The target was Endonuclease I.

Target sequence: MKKSSAQKAGYRSAFELNLAKSLANNNVSFEYESEKLSYVPKPRVYTPDFYLPDHSVYIEAKGYFDKSDRVKMQLIKEQYPDLDIRIVFLNARNKIYKGSKTSYGDWATRHNFEWAEKNIPADWYKEDG

Starting minibinder sequence: MSDMSRAELEKRARQSYNSGAFTAMIYAEEYGSLSEEERRLYRLLIAASFARYREYMRALAEQ

Predicted complex (target, then binder):
């Protein structure tokens, strides 16, 4: 098995080797592949069902609310802590999994999501201040 | 973070801690039914919640 010139020098490609030579020629200190950064497996895009621009409120409507939904909502809240995201459940008394004591509503409350059941409450868009 | 009121920082610190603790409880309850990727995501969520809590507590100490 024959390694390329770049592989013999410890690089994955000739392009990377040429970049390293350029840095060295310009007296730039550098490290190659020295840092590891953990990240979520794939970027995902979340599109809330509704946005109320006059109130800066995002609304998510959910019939079923499974593990992937819960992880997504938590990731979004962690990454966008200043957004006002609220959830309307078709049935907020459903349990998050079979045998759980935690309802969808309980879950949303404990994770600091404002939520409602069946309908968007008037208080979410009424100017009764 | 430096522009947040003391009351708002206290509220966010409580919320972050409580969310992290609650997520940890759910993780323990569901552990056997989670895939390895789901377990990793739960651990990241828990860690992120407590890291956020510590950020808010540090900000409070600096006021």
């Amino acid at each position: 098995m024959k390694k390329s010139s770049a592989q013999k020098a410890g690089y994955r490609s000739a392009f990377e080797l040429n970049l390293a030579k350029s840095l060295a020629n310009n007296n730039v200190s550098f490290e190659y592949e020295s840092e590891k950064l953990s990240y979520v497996p794939k970027p995902r895009v979340y599109t809330p069902d509704f946005y109320l621009p006059d109130h800066s409120v995002y609304i998510e409507a959910k019939g079923y609310f499974d593990k992937s939904d819960r992880v997504k909502m938590q990731l979004i809240k962690e990454q966008y802590p200043d957004l006002d995201i609220r959830i309307v459940f078709l049935n907020a008394r459903n349990k998050i999994y079979k045998g759980s004591k935690t309802s969808y509503g309980d879950w949303a409350t404990r994770h600091n999501f404002e939520w409602a059941e069946k309908n968007i409450p008037a208080d979410w868009y009424k100017e009764d201040g | 973070m430096s522009d947040m009121s003391r009351a708002e920082l206290e509220k966010r610190a409580r919320q972050s801690y409580n969310s992290g603790a609650f997520t940890a409880m759910i993780y323990a309850e569901e552990y056997g039914s989670l895939s390895e990727e789901e377990r990793r995501l739960y651990r990241l969520l828990i860690a992120a919640s407590f890291a956020r809590y510590r950020e808010y507590m540090r900000a409070l100490a600096e006021q």

All structures and outcomes below reflect a computed view of the interface, not laboratory measurements.

The first variant changed the binder from F to I at position 22 and L to W at position 41. Modelled with the target, it was seemingly a far weaker binder, so the starting sequence remained the working design. F22, in helix 1, had rested against target W107, R110 and H111, and L41, in helix 2, against target V71. The variant could not be placed reliably, perhaps because of the lost ring, the added bulk or both.

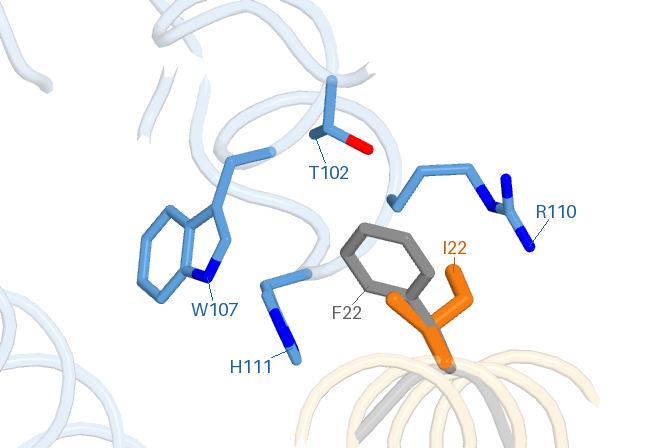
F to I at position 22, overlaid on the earlier pose, with the old side chain gray, the new one orange and target T102, W107, R110 and H111 blue. In every panel, a dashed line is a polar contact in that particular model; only those that persist from model to model count as bonds in the text.

Mutating Q to L at position 15, E to W at position 38, R to V at position 40 and L to Y at position 45 made the binder much less sticky in the prediction. Q15 had touched target N112, E38 had paired with target K67, and L45 had nestled against target V71, Q74 and L75; R40 had no regular partner. No dependable complex emerged, possibly because the large aromatics crowded helix 2 against the target.

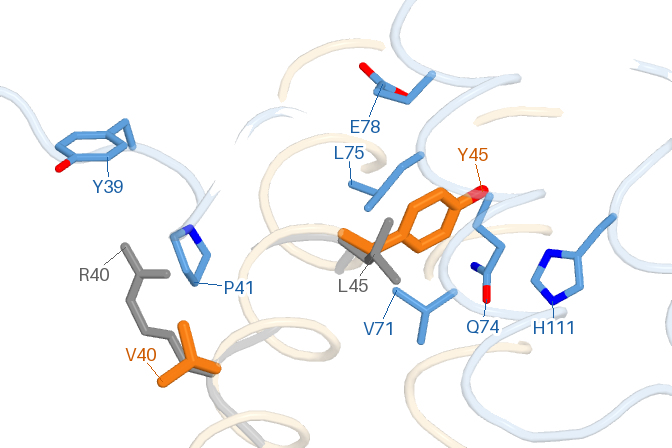
L to Y at position 45 and R to V at position 40, overlaid on the earlier pose near target V71, Q74 and L75.

With E to K at position 30 and A to F at position 48, predicted recognition of the target was far poorer. E30 had formed a salt bridge with target R70 beside target K67 and Y97, while A48 lay against target E78. The new binding mode was uncertain. Lysine may have been repelled by its basic neighbors, or phenylalanine may have lacked room.

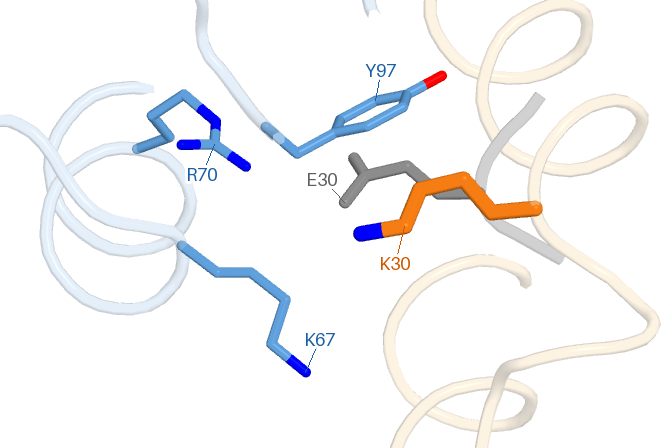
E to K at position 30, with target K67, R70 and Y97.

Introduced into the working design, F to I at position 22 and R to E at position 52 greatly loosened computed binding and left no credible pose. R52 had held target E78 through a salt bridge and a hydrogen bond to its backbone. Glutamate would set like charges together there, although its effect could not be separated from the loss of the binder's F22 ring.

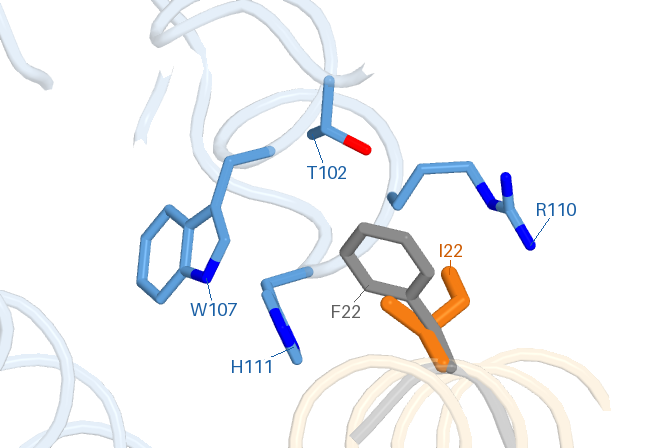
F to I at position 22, superimposed on the earlier pose beside target T102, W107, R110 and H111.

In silico, F to V at position 22 with A to E at position 48 was expected to lower affinity sharply. The complex was poorly defined. Valine probably covered less of target W107, R110 and H111 than phenylalanine had, and an acid replacing binder A48 would have faced the acidic target E78.

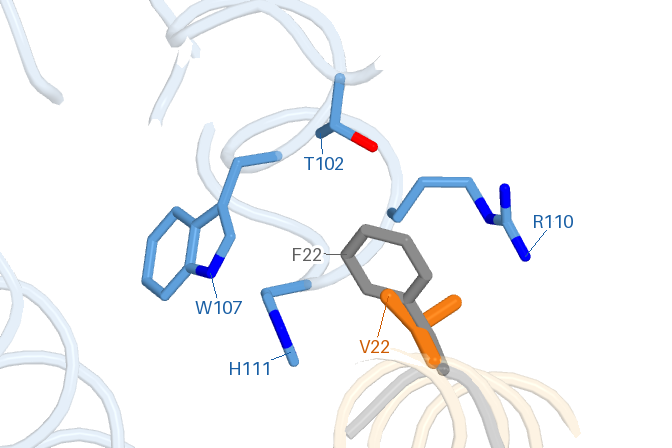
F to V at position 22, superimposed on the earlier pose beside target T102, W107, R110 and H111.

For M to L at position 25 and S to E at position 33, the predicted binding outlook was likely neutral, and neither mutation was kept. Position 25 had no persistent target contact either way. In the binder's loop, position 33 retained its backbone hydrogen bond with target K67, a kind of bond that need not depend on the side chain.

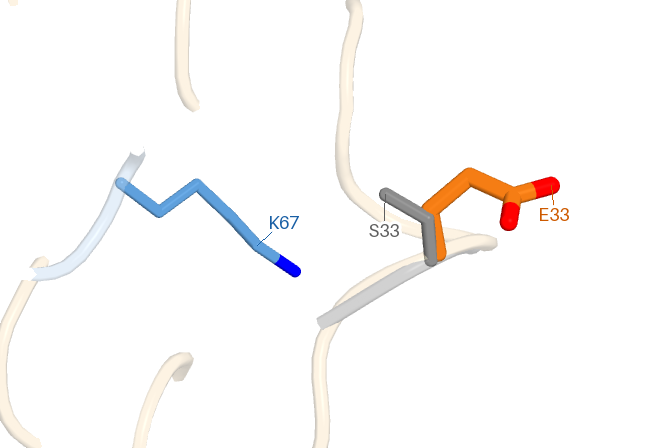
S to E at position 33, with target K67.

The next variant combined R to E at position 12, F to L at position 22, E to Q at position 37 and R to A at position 40. In the modelled complex it appeared to bind far more weakly, with no settled position. Binder E37 and R40 had lacked steady partners, so the likelier causes were the charge reversal at R12, which had paired with target D82, and the missing ring beside target W107.

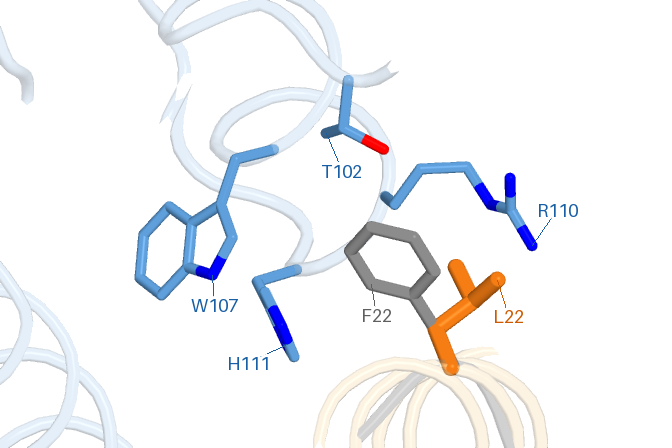
F to L at position 22, placed on the earlier pose with target T102, W107, R110 and H111.

Changing E to V at position 38 and L to I at position 45 left the binder about as sticky in the prediction, and the working design stood. I45 still met target V71, Q74 and L75. V38 lost the salt bridge to target K67 and only grazed target V71, while binder E30 and S33 also let go of K67. A new salt bridge between binder E37 and target R44 may have compensated.

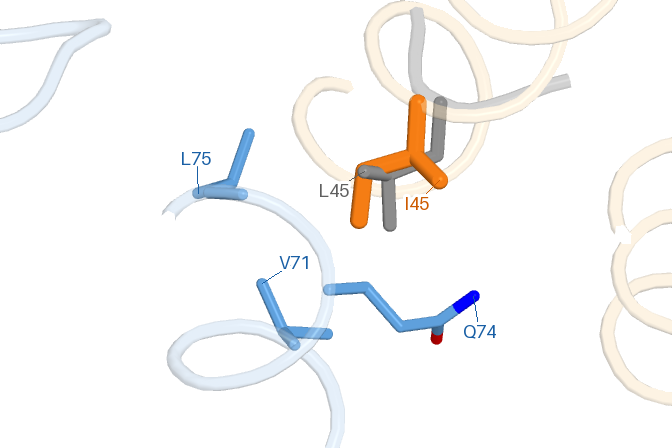
L to I at position 45, with target V71, Q74 and L75.

In the variant with F to K at position 22 and E to K at position 38, computed recognition was much poorer, and no trustworthy arrangement was found. Both mutations put positive charge where the target already had it: F22 had lain against target R110, and E38 had paired with target K67. Repulsion plausibly compounded the loss of those contacts.

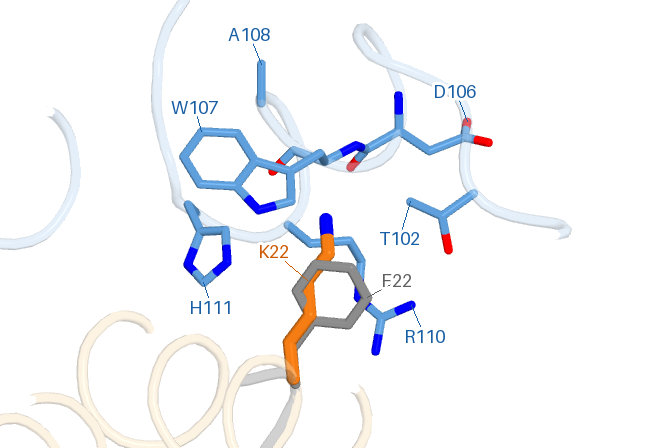
F to K at position 22, placed on the earlier pose near target D106, W107, R110 and H111.

Built into the working design, S to D at position 33 and R to F at position 40 roughly preserved predicted binding and were not retained. D33 made the same backbone hydrogen bond with target K67 as serine had. Neither residue at position 40 engaged the target consistently, which may explain why so different a side chain was tolerated.

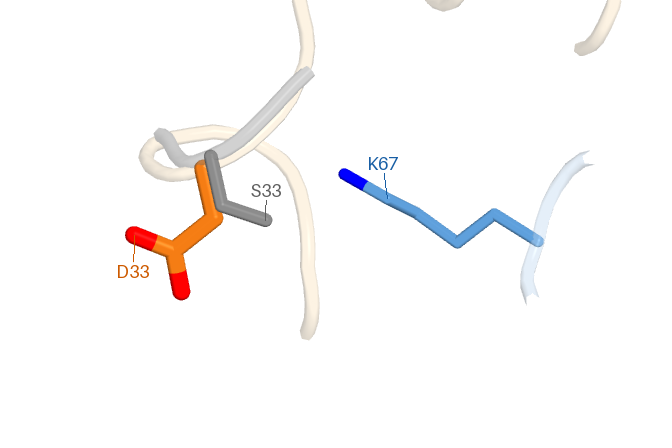
S to D at position 33, with target K67.

By computation, E to M at position 30 with R to K at position 52 was not expected to alter affinity appreciably, and the pair was set aside. M30 stayed against target K67 and Y97 but lost the salt bridge to target R70. K52 merely brushed target E78, which arginine had bonded to. Neither original salt bridge therefore seemed indispensable.

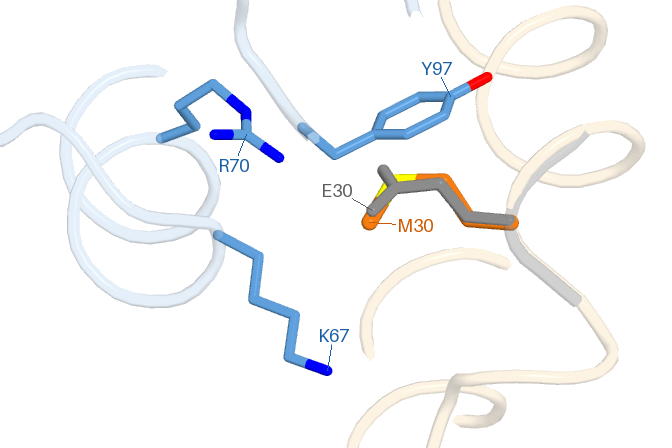
E to M at position 30, with the old binder overlaid on the new pose beside target K67, R70 and Y97.

For Q to T at position 15, F to W at position 22, E to L at position 37 and R to I at position 40, the computed outlook was strongly negative, with no convincing pose. Of the original residues, only Q15, on target N112, and F22 had made steady contacts. Tryptophan may have been too large for the site by target W107 and H111, though the other mutations could have contributed.

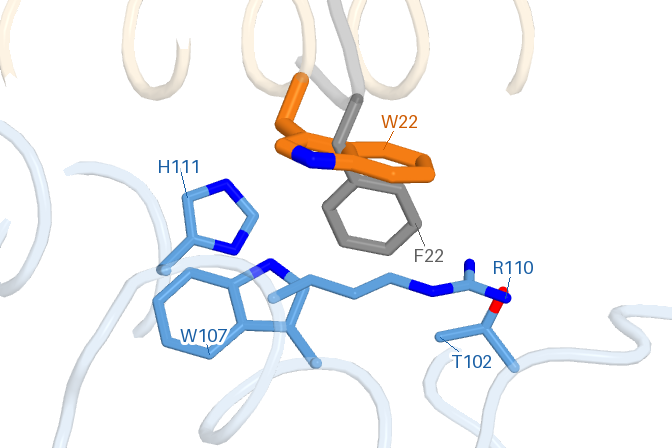
F to W at position 22, with target T102, W107, R110 and H111.

Another variant carried S to N at position 19, F to E at position 22, S to H at position 49 and R to N at position 52. As modelled, it seemed a much weaker binder, and its placement was unresolved. S19 had hydrogen-bonded to target H111, which F22 also touched; S49 had skimmed target E78, the partner of R52. Disturbing both patches, including swapping a ring for a charge, was probably too much.

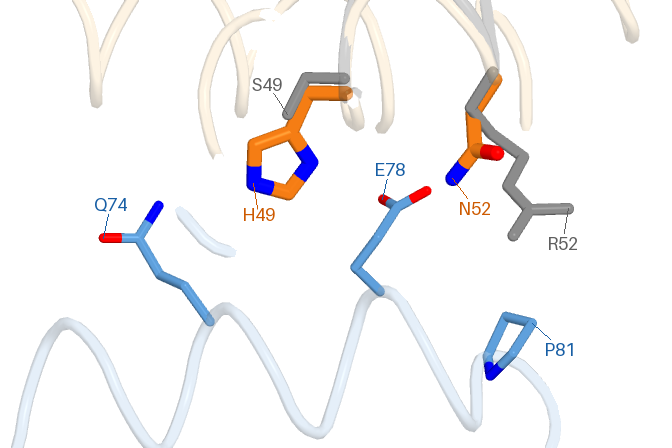
R to N at position 52 and S to H at position 49, overlaid on the earlier pose with target Q74, E78 and P81.

Mutating N to G at position 18 and M to K at position 25 rendered the binder stickier in the prediction, and this variant became the working design. Neither helix 1 position held a steady target contact before or after. Nearby, binder Q15 gained a backbone hydrogen bond with target N112. A small adjustment of the helix was possible, but the contacts did not show which mutation mattered.

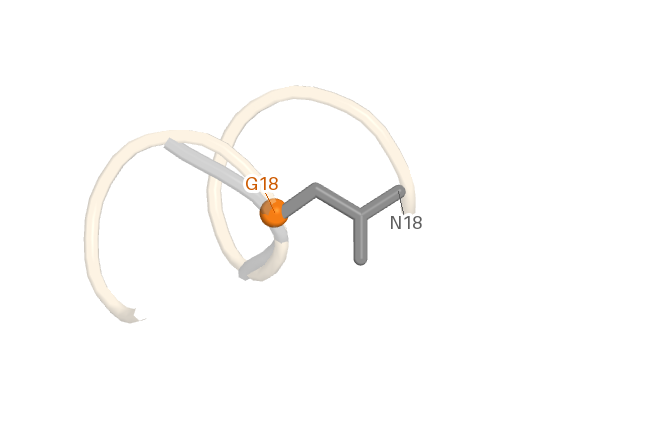
N to G at position 18, with no target residue near enough to be drawn.

With R to E at position 14, S to V at position 16, S to D at position 33 and A to R at position 47, predicted recognition was better, and all four mutations entered the working design. D33 kept the backbone hydrogen bond with target K67, and the other positions still had no regular partner. Binder F22 now also reached target T102, suggesting an indirect benefit that could not be assigned to one mutation.

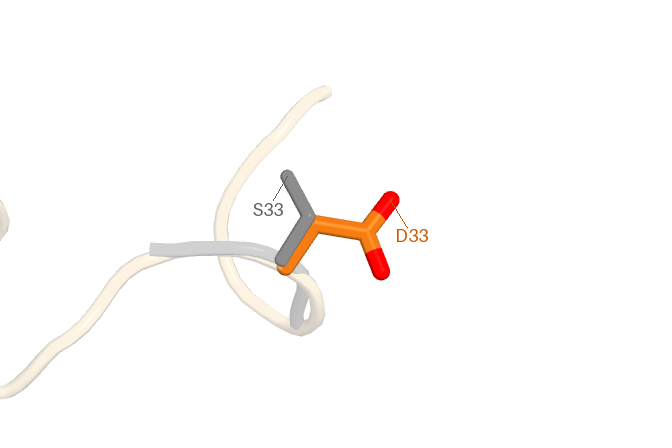
S to D at position 33, with the old binder overlaid on the new pose and no target residue near enough to be drawn.

Added to this working design, R to Q at position 12, L to E at position 41, Y to F at position 42 and L to K at position 44 severely loosened modelled binding. R12 had paired with target D82, and Y42 had hydrogen-bonded to target R70. L41 had covered target P41 and V71, with L44 lightly touching target V40 and L75. No reliable complex remained, perhaps because polar bonds were removed while charges were brought to a hydrophobic surface.

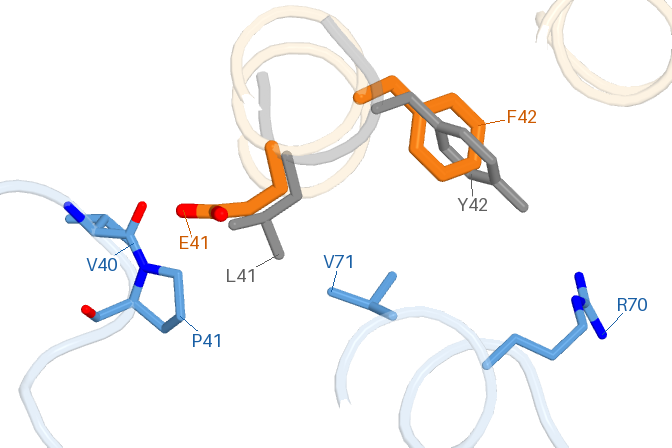
L to E at position 41 and Y to F at position 42, overlaid on the earlier pose with target V40, P41, R70 and V71.

In silico, F to Y at position 22 with A to L at position 48 was expected to lower affinity, and the working design was unchanged. Y22 kept the ring's contacts with target T102, W107, R110 and H111 and added a hydrogen bond to T102. L48 lay against target E78, as alanine had. The contacts did not explain the decline, although burying a hydroxyl or fitting a larger side chain can carry a cost.

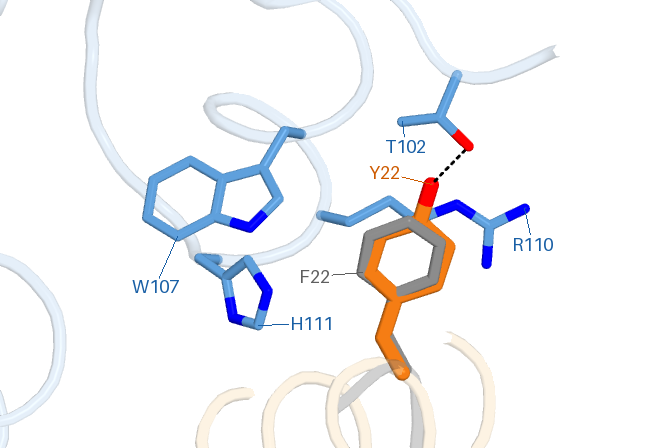
F to Y at position 22, with target T102, W107, R110 and H111.

For Q to L at position 15 and L to A at position 45, the modelled outlook was likely neutral, and the variant was not adopted. L15 touched target N112 without the backbone hydrogen bond, and A45 reached only target V71. Binder F22 lost target T102, and binder D33 its bond with target K67. Other shifts may have offset this: binder R12 met target P81, binder V16 met target E78, and binder E30 moved its salt bridge from target R70 to K67.

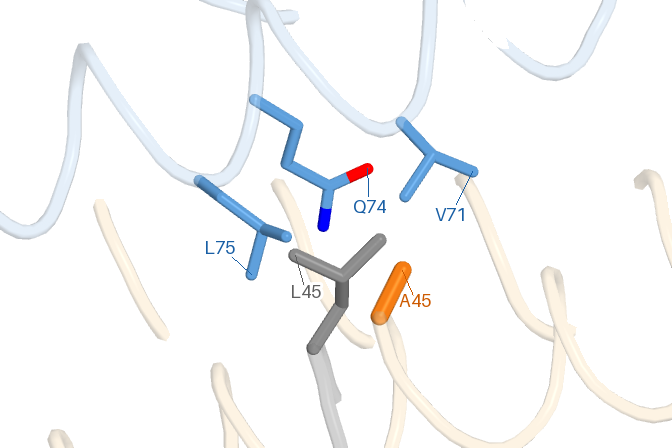
L to A at position 45, with target V71, Q74 and L75.

The variant with D to N at position 3 and L to M at position 34, modelled with the target, was seemingly a stronger binder and became the working design. Both positions lay in loops. Position 3 had no lasting target contact either way, and M34 leaned on target K67 as leucine had. Binder Y42 gained contact with target V71. Flexible methionine may have let helix 2 settle differently, but its effect was not isolated.

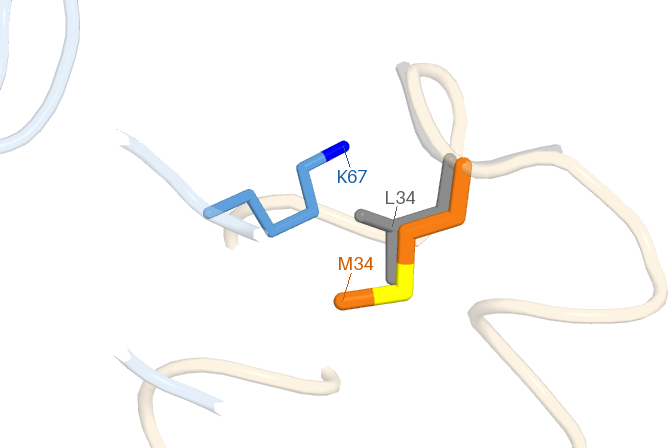
L to M at position 34, with target K67.

That variant was the best overall, with far better predicted binding than the starting design.

Final sequence: MSNMSRAELEKRAEQVYGSGAFTAKIYAEEYGDMSEEERRLYRLLIRASFARYREYMRALAEQ

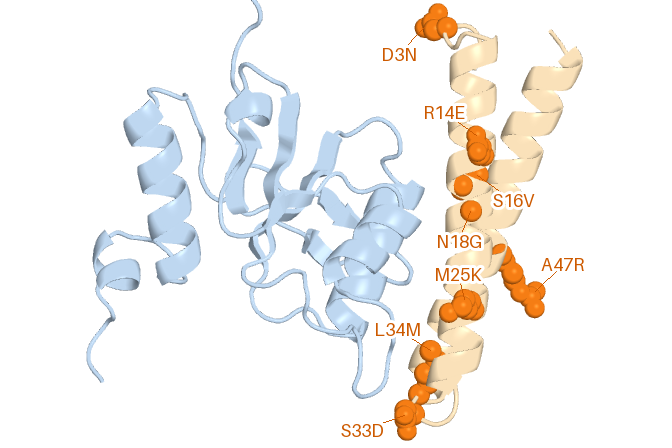
The final complex, with the target pale blue, the binder pale orange and side chains that differ from the start shown as orange spheres.

Taken together, the predictions favored phenylalanine at binder position 22, against target T102, W107, R110 and H111. Every variant replacing it fared worse, and only the one with tyrosine kept a well-defined pose, although all carried other mutations too. Along helix 1, the best design also placed R12 at target D82, Q15 at target N112 and S19 at target H111. Binder T23, I26 and E29 met target Q74, I96 and Y97, respectively, but were never varied.

On helix 2, the predictions favored largely hydrophobic side chains at positions 41, 42 and 45 around target V71, with isoleucine or alanine tolerated at 45. Near target E78 they favored a small residue at 48 and a basic one at 52. Around target K67 and R70, acidic or moderately sized nonpolar residues suited binder positions 30 and 38, alongside a backbone hydrogen bond at 33 and methionine at 34.

Individual salt bridges could be lost at little predicted cost, whereas every variant that reversed a charge at binder position 12, 30, 38 or 52 fared far worse. So did those with large aromatics at 38, 41, 45 or 48, or with charges at 41 and 44, making these sensible changes to avoid even though none was tested alone. The predicted gains came from keeping the central contacts while changing loop residues and positions with no steady hold on the target.